Designing a minibinder against a molybdopterin-dependent oxidoreductase-like protein

The binder covers a patch of loops and short stretches of strand, where aromatic side chains lie among acidic and basic ones. The target is a molybdopterin-dependent oxidoreductase-like protein from Bacteroidota. Every structure and outcome here is a model's prediction, and none is measured.

Target sequence: MKKIGTLLAALLLTTSIYAQQAFKLKVSGEVGTPLELSLQDLTKLPRKNAALTDRDGKVHQYTGVPVYAILQKAGVTLGGELRGANLSKYLLVKCADGYEVLLSLAEIDNGFTDREVILADTIEQQPLEATKGPLRLIVPGEKKPARSCFQVIEMVVGYGKE

Starting binder, 76 residues: GISLEEAKARYRDYLKNPEKYEKEYLAEQAEAEAQGISLAEYRKKIASDDPKKSAFDFYMSVILHGEDIEDWIASQ

Computed backbone of the complex, before any changes:
């Protein structure tokens, strides 16, 4: 019996399935209400489309939840409250593999920008690839897609310091 | 570290054989889980001179998250 190979393949498959079923997006930091959102919780929020030019030069349509809506649910200082000292606030986006990107709160607020920054679960009306999903941050209108990161697991609101 | 030409060759190999690199990534993910740590923590534990550290960083930065190969090499 090839136990090691079979057990590893079964573990990888089982782990992937349970990871998606147990997935939680964590929202924390300078928020009114910290969140731990399941994929099902995210389906209850508004959905928007955003186009992204991927590294291959092709434009793809992504669908997901506006980051604005998620941060609003967490009670973050957005809209009329995004002024004065609050303009120095940022969103640190953390990925499962340790990759991190930074946005100002103004970059995701439609009072400051027409860009629709979303946390997408869908590309061209299909789920993201299982090894890259379940969520991708979509930051439209940039020359490089390197801030549109994959496997987002946490978003932390902080102040610009240091 | 790897040369720019080696990095470009690795990326071309990824384009032709994406499953090869995805399988390696999933195996590292499973090892981190078996140790009870995050993938990010697992990556930090890889010795600085271990070829796996550079390979993992290349997959993360360039292959998955879309950084330019030239920018990545310049940072090495």
């Amino acid at each position: 019996m090839k136990k090691i190979g079979t057990l590893l393949a079964a573990l990888l498959l089982t782990t992937s399935i349970y990871a998606q079923q147990a997935f939680k997006l964590k929202v924390s930091g300078e928020v009114g209400t910290p969140l731990e959102l399941s994929l099902q919780d995210l389906t209850k929020l508004p959905r928007k489309n955003a186009a992204l030019t991927d590294r291959d030069g092709k434009v793809h349509q992504y669908t997901g939840v506006p980051v604005y809506a998620i941060l609003q649910k967490a009670g973050v200082t957005l809209g009329g409250e995004l002024r004065g000292a609050n303009l120095s606030k940022y969103l640190l986006v953390k990925c499962a593999d340790g990759y991190e990107v930074l946005l100002s709160l103004a970059e995701i607020d439609n009072g400051f920008t027409d860009r629709e920054v979303i946390l997408a679960d869908t590309i061209e009306q299909q789920p993201l690839e299982a090894t890259k999903g379940p969520l991708r941050l979509i930051v439209p209108g940039e020359k490089k897609p390197a801030r549109s990161c994959f496997q987002v697991i946490e978003m932390v609101v902080g102040y610009g310091k240091e | 570290g790897i040369s720019l030409e080696e990095a470009k060759a690795r990326y071309r190999d990824y384009l032709k054989n994406p499953e090869k690199y995805e399988k390696e990534y999933l195996a590292e993910q499973a090892e981190a889980e078996a140790q009870g740590i995050s993938l990010a923590e697992y990556r930090k534990k890889i010795a600085s001179d271990d070829p796996k550290k550079s390979a993992f960083d290349f997959y993360m930065s360039v292959i998955l998250h879309g950084e330019d190969i030239e920018d990545w090499i310049a940072s090495q």

Arg55 and all residues numbered 95 or higher belong to the target; the others, including every mutated residue, are the binder's. Each candidate is built from the incumbent, the best design so far, and judged against it.

Is binding enhanced by methionine 60 to leucine with leucine 64 to isoleucine?

Prediction: No, greatly diminished. In the fourth helix, Met60 rests on target Asp97 and Tyr99, and Leu64 on Lys132 and Phe150. The candidate has no reliable pose, so its contacts are unknown. Altered branching may spoil the fit even between similar hydrophobic residues.

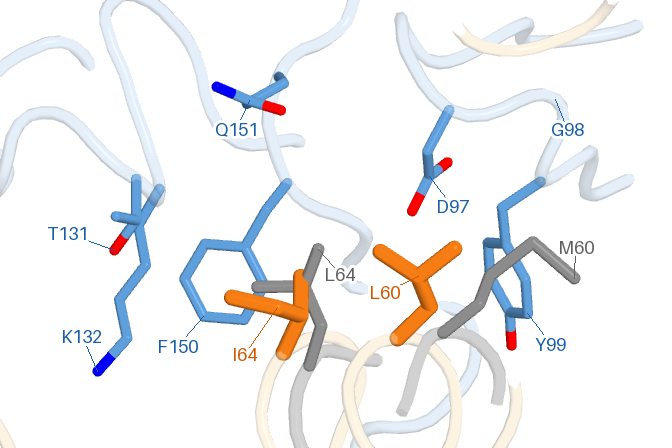
Methionine 60 to leucine and leucine 64 to isoleucine near target Tyr99 and Phe150, with old side chains gray, new ones orange and target residues blue. The close-ups each come from a single predicted structure, whose polar contacts are dashed; the text goes by what most predictions agree on, which may be fewer bonds.

Do glutamate 28 to methionine and methionine 60 to arginine render the binder less effective?

Prediction: No, more effective, and this becomes the incumbent. Position 28, in the second helix, makes no lasting target contact either way. Arg60 keeps methionine's packing and adds a hydrogen bond to the Asp97 backbone. A long, positive side chain plausibly suits this acidic spot, though neither mutation is tried alone.

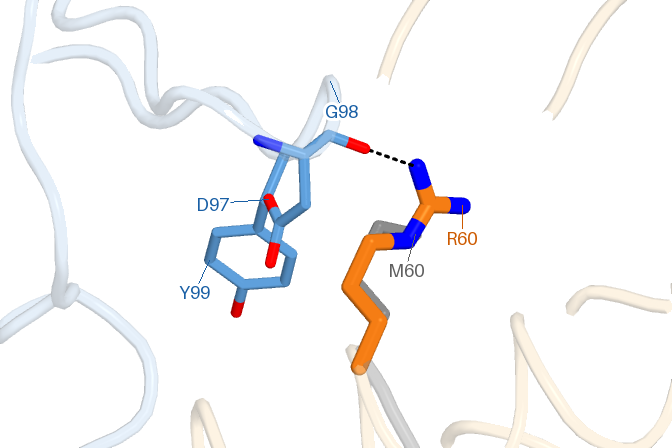
Methionine 60 to arginine beside target Asp97, Gly98 and Tyr99.

Is alanine 40 to serine with isoleucine 63 to alanine a gain or a loss for binding?

Prediction: Seemingly a large loss. Position 40, in the third helix, keeps its backbone hydrogen bond with target Ala96, and position 63 only grazes Arg55 before and after. Elsewhere, Phe56 leaves Asp97 and Arg60 leaves Tyr99. Trimming Ile63 may remove support within the binder.

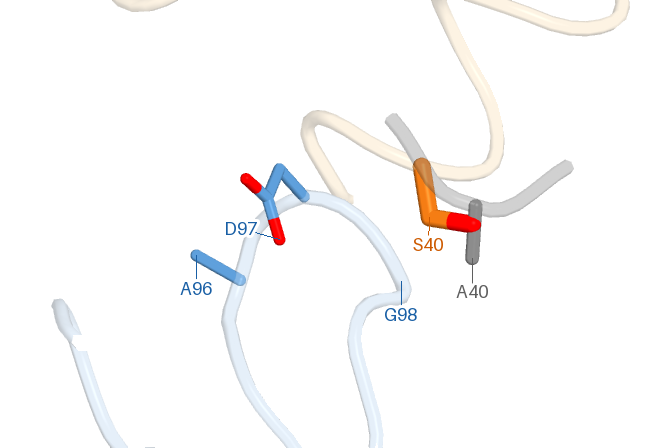
Alanine 40 to serine beside target Ala96, Asp97 and Gly98.

Is binding lower or higher after arginine 60 to lysine and valine 62 to glutamate?

Prediction: Much lower. Lys60 holds none of arginine's contacts, and Glu62 loses the backbone hydrogen bond Val62 makes to target Arg55. Positive charge alone may be insufficient at 60, where arginine's flat tip can both pack and donate hydrogen bonds.

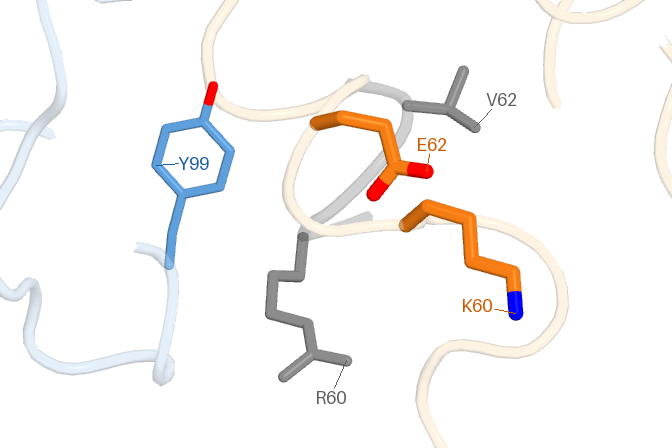
Arginine 60 to lysine and valine 62 to glutamate near target Tyr99, with the old binder laid onto the new pose.

What is the effect on binding of serine 61 to isoleucine with glycine 66 to lysine?

Prediction: Negative. Ile61 loses serine's faint contact with target Tyr99. Loop residue 66, formerly just skimming the target, now bonds to Arg55 through its backbone and lies against Arg55, Pro145 and Phe150, while Tyr11 loses Arg55. The added contacts may be outweighed by loop strain or by two positive charges meeting.

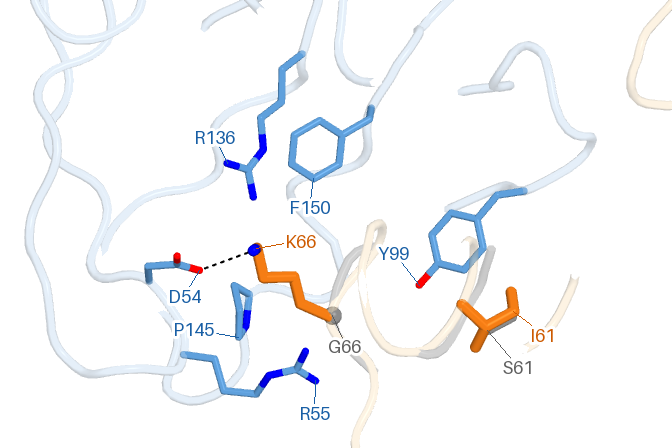
Serine 61 to isoleucine and glycine 66 to lysine near target Arg55, Tyr99, Pro145 and Phe150.

Is binding enhanced by phenylalanine 56 to leucine with isoleucine 63 to glutamate?

Prediction: No, sharply diminished. Leu56 lacks the ring's contact with target Asp97, Glu63 stays marginal to Arg55, and the salt bridge from Asp68 to Lys144 disappears. Lost packing at 56 or a charge at hydrophobic position 63 could be responsible.

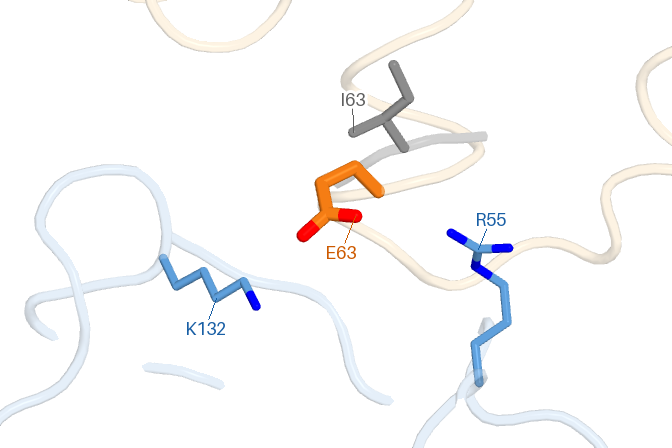
Isoleucine 63 to glutamate near target Arg55 and Lys132.

Do alanine 40 to histidine and histidine 65 to valine render the binder less effective?

Prediction: Yes, far less effective. His65, in the fourth helix, nestles among target Cys95, Tyr99, Cys149 and Phe150, hydrogen bonding to Asp97 and the Phe150 backbone. Val65 retains only Tyr99 and adds a backbone bond to Arg55. His40 gains contact with Asp97 and Gly98, but the pose shifts, plausibly because valine cannot replace histidine's polar ring.

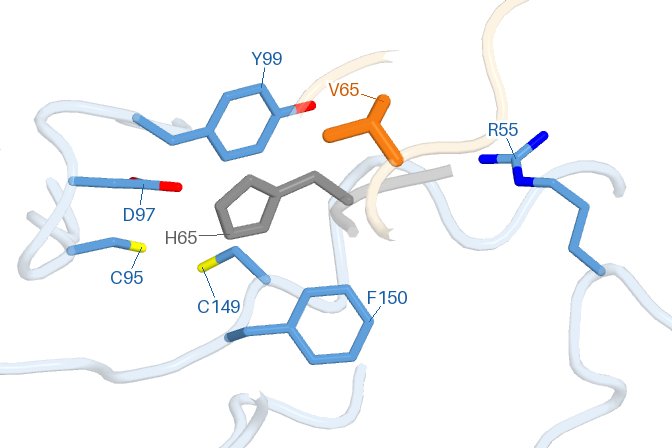
Histidine 65 to valine among target Cys95, Asp97, Tyr99, Cys149 and Phe150.

Is leucine 39 to glutamine with leucine 64 to serine a gain or a loss for binding?

Prediction: Seemingly a heavy loss. Gln39, in the third helix, keeps contact with target Asp97 and adds Ala96, but Ser64 scarcely reaches Lys132 and Phe150. The links from Ala40 to Ala96 and Asp68 to Lys144 also go. Serine is probably too small and polar to cover that surface.

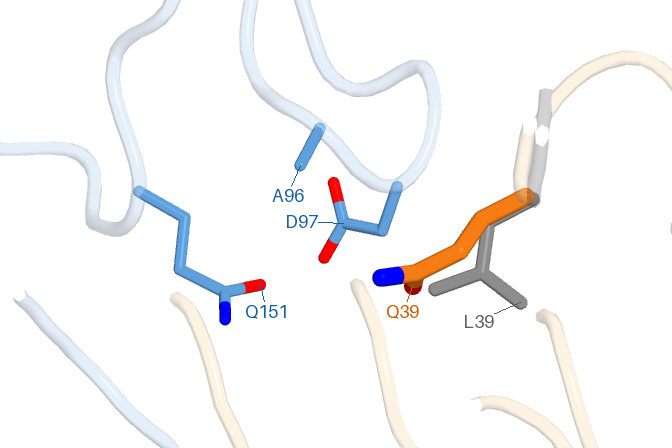
Leucine 39 to glutamine beside target Ala96, Asp97 and Gln151.

Is binding lower or higher after leucine 39 to tyrosine and alanine 40 to isoleucine?

Prediction: Lower. Tyr39 sits against target Asp97 as leucine does. Ile40 touches Gly98 but gives up the backbone bond with Ala96, suggesting that its branched bulk holds the two backbones apart.

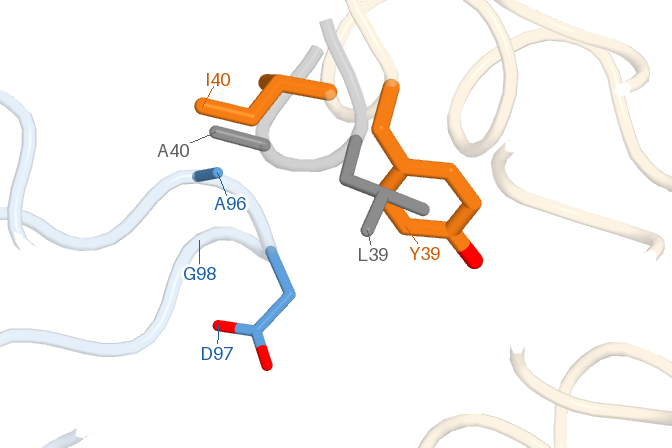
Leucine 39 to tyrosine and alanine 40 to isoleucine beside target Ala96, Asp97 and Gly98.

What is the effect on binding of leucine 26 to alanine with leucine 39 to phenylalanine?

Prediction: Positive, making this the new incumbent. Ala26, in the second helix, gives up leucine's contact with target Thr131, and Glu22 loses its hydrogen bond there. Phe39 still meets Asp97. The contacts do not explain the gain, although a broad ring may fit more snugly.

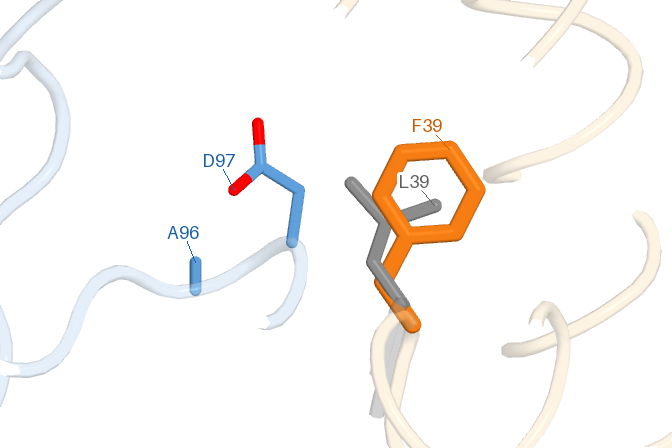
Leucine 39 to phenylalanine beside target Ala96 and Asp97.

Is binding enhanced by phenylalanine 39 to tyrosine with histidine 65 to tyrosine?

Prediction: No, strongly diminished. Tyr39 adds contacts with target Ala96 and Gln151. Tyr65 preserves much of histidine's packing and its bond to the Phe150 backbone, yet loses Cys95 and the Asp97 hydrogen bond. Asp71 also parts from Lys144. The longer ring may not fit histidine's niche.

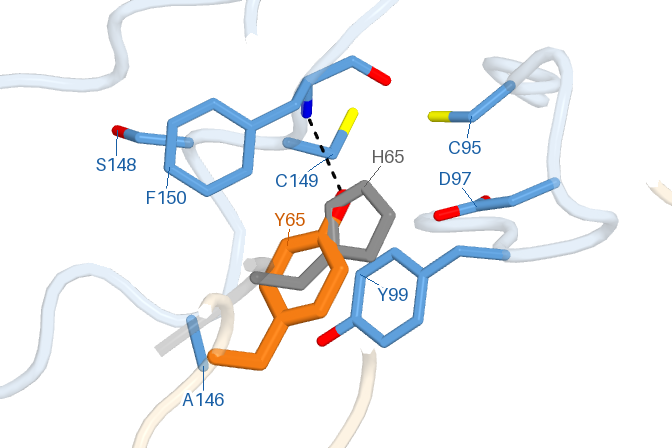
Histidine 65 to tyrosine among target Cys95, Asp97, Tyr99, Cys149 and Phe150.

Do tyrosine 11 to histidine and glutamate 67 to glutamine render the binder less effective?

Prediction: Yes, less effective. In the first helix, position 11 trades packing against target Arg55 for a hydrogen bond. Loop residue 67 stays against Tyr99 and bonds to it, but loses its backbone bond to Arg55. Arg55 may prefer a larger ring and a negative charge nearby.

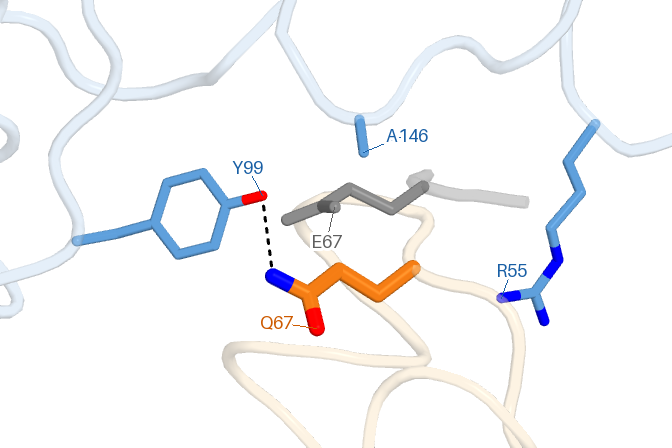
Glutamate 67 to glutamine near target Arg55, Tyr99 and Ala146.

Is phenylalanine 39 to leucine with isoleucine 63 to phenylalanine a gain or a loss for binding?

Prediction: Seemingly a large loss. Position 39 still rests on target Asp97 and position 63 still only brushes Arg55, so the contacts offer no explanation. Three different replacements of Ile63 now accompany steep losses, hinting at a role in the binder's own packing.

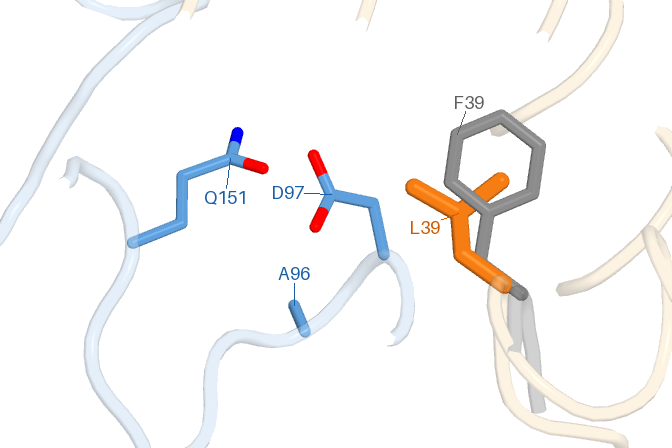
Phenylalanine 39 to leucine beside target Ala96, Asp97 and Gln151.

Is binding lower or higher after histidine 65 to threonine and glycine 66 to arginine?

Prediction: Far lower. No trustworthy pose emerges. Threonine is probably too short to reproduce histidine's bonds to target Asp97 and Phe150, while arginine removes glycine's flexibility and brings positive charge toward Arg55.

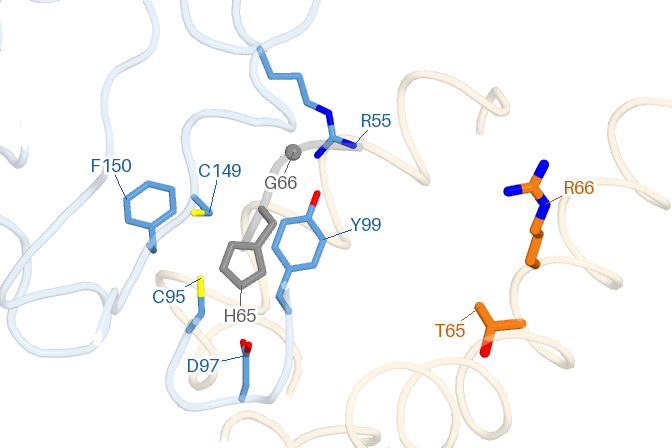
Histidine 65 to threonine and glycine 66 to arginine near target Arg55, Asp97 and Phe150, with the candidate laid onto the earlier design's pose.

What is the effect on binding of phenylalanine 39 to leucine with tryptophan 72 to phenylalanine?

Prediction: Negative. Leu39 keeps the contact with target Asp97, and position 72, in the fifth helix, stays off the target, leaving the loss unexplained. The same Leu39 fares much worse alongside Phe63, which suggests that Phe63 is more harmful than Phe72.

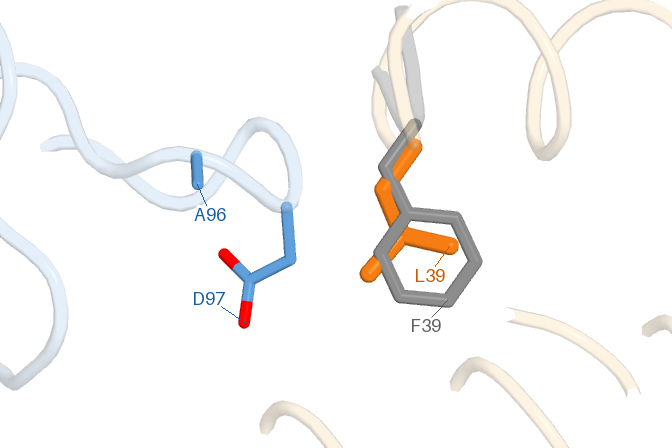
Phenylalanine 39 to leucine next to target Ala96 and Asp97.

Is binding enhanced by histidine 65 to tryptophan with aspartate 71 to tyrosine?

Prediction: No, greatly diminished. Trp65 bonds to target Asp97 and touches Tyr99 but loses Cys95, Cys149 and Phe150, and the pose moves. Tyr71 forfeits aspartate's salt bridge with Lys144. Excess bulk and lost charge pairing probably both contribute.

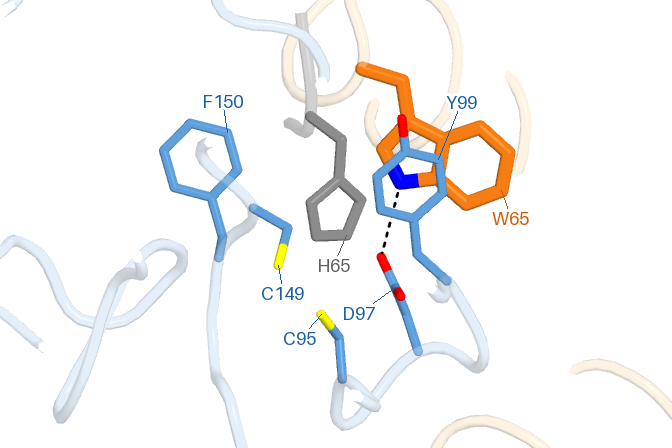
Histidine 65 to tryptophan near target Cys95, Asp97, Tyr99, Cys149 and Phe150.

The best design overall carries leucine 26 to alanine, glutamate 28 to methionine, leucine 39 to phenylalanine and methionine 60 to arginine. It is predicted to bind far better than the start, with a confidently modelled interface.

Final binder: GISLEEAKARYRDYLKNPEKYEKEYAAMQAEAEAQGISFAEYRKKIASDDPKKSAFDFYRSVILHGEDIEDWIASQ

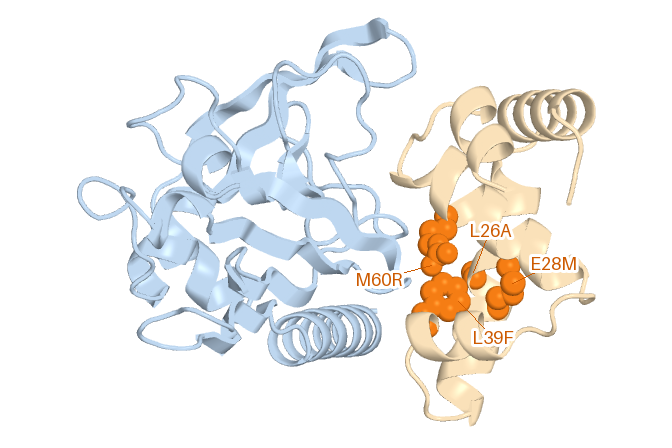
The whole final complex, with the target pale blue, the binder pale orange and side chains that differ from the start as orange spheres.

What does this target want from a binder?

Because the mutations come in pairs, each preference is an inference. The predictions favor histidine at 65, a compact ring that bonds to target Asp97 and the Phe150 backbone while packing among Cys95, Tyr99 and Cys149. Around Asp97 they favor arginine at 60 and phenylalanine at 39 and 56. Leucine at 64 covers Lys132 and Phe150, and aspartates at 68 and 71 pair with Lys144. Arg55 is held by Tyr11 and the backbones of Val62 and Glu67.

The predictions argue against replacing His65 with anything tried, whether smaller or larger, and against bulk at 40, positive side chains in place of Gly66, or disturbing Ile63, however little of the target it touches.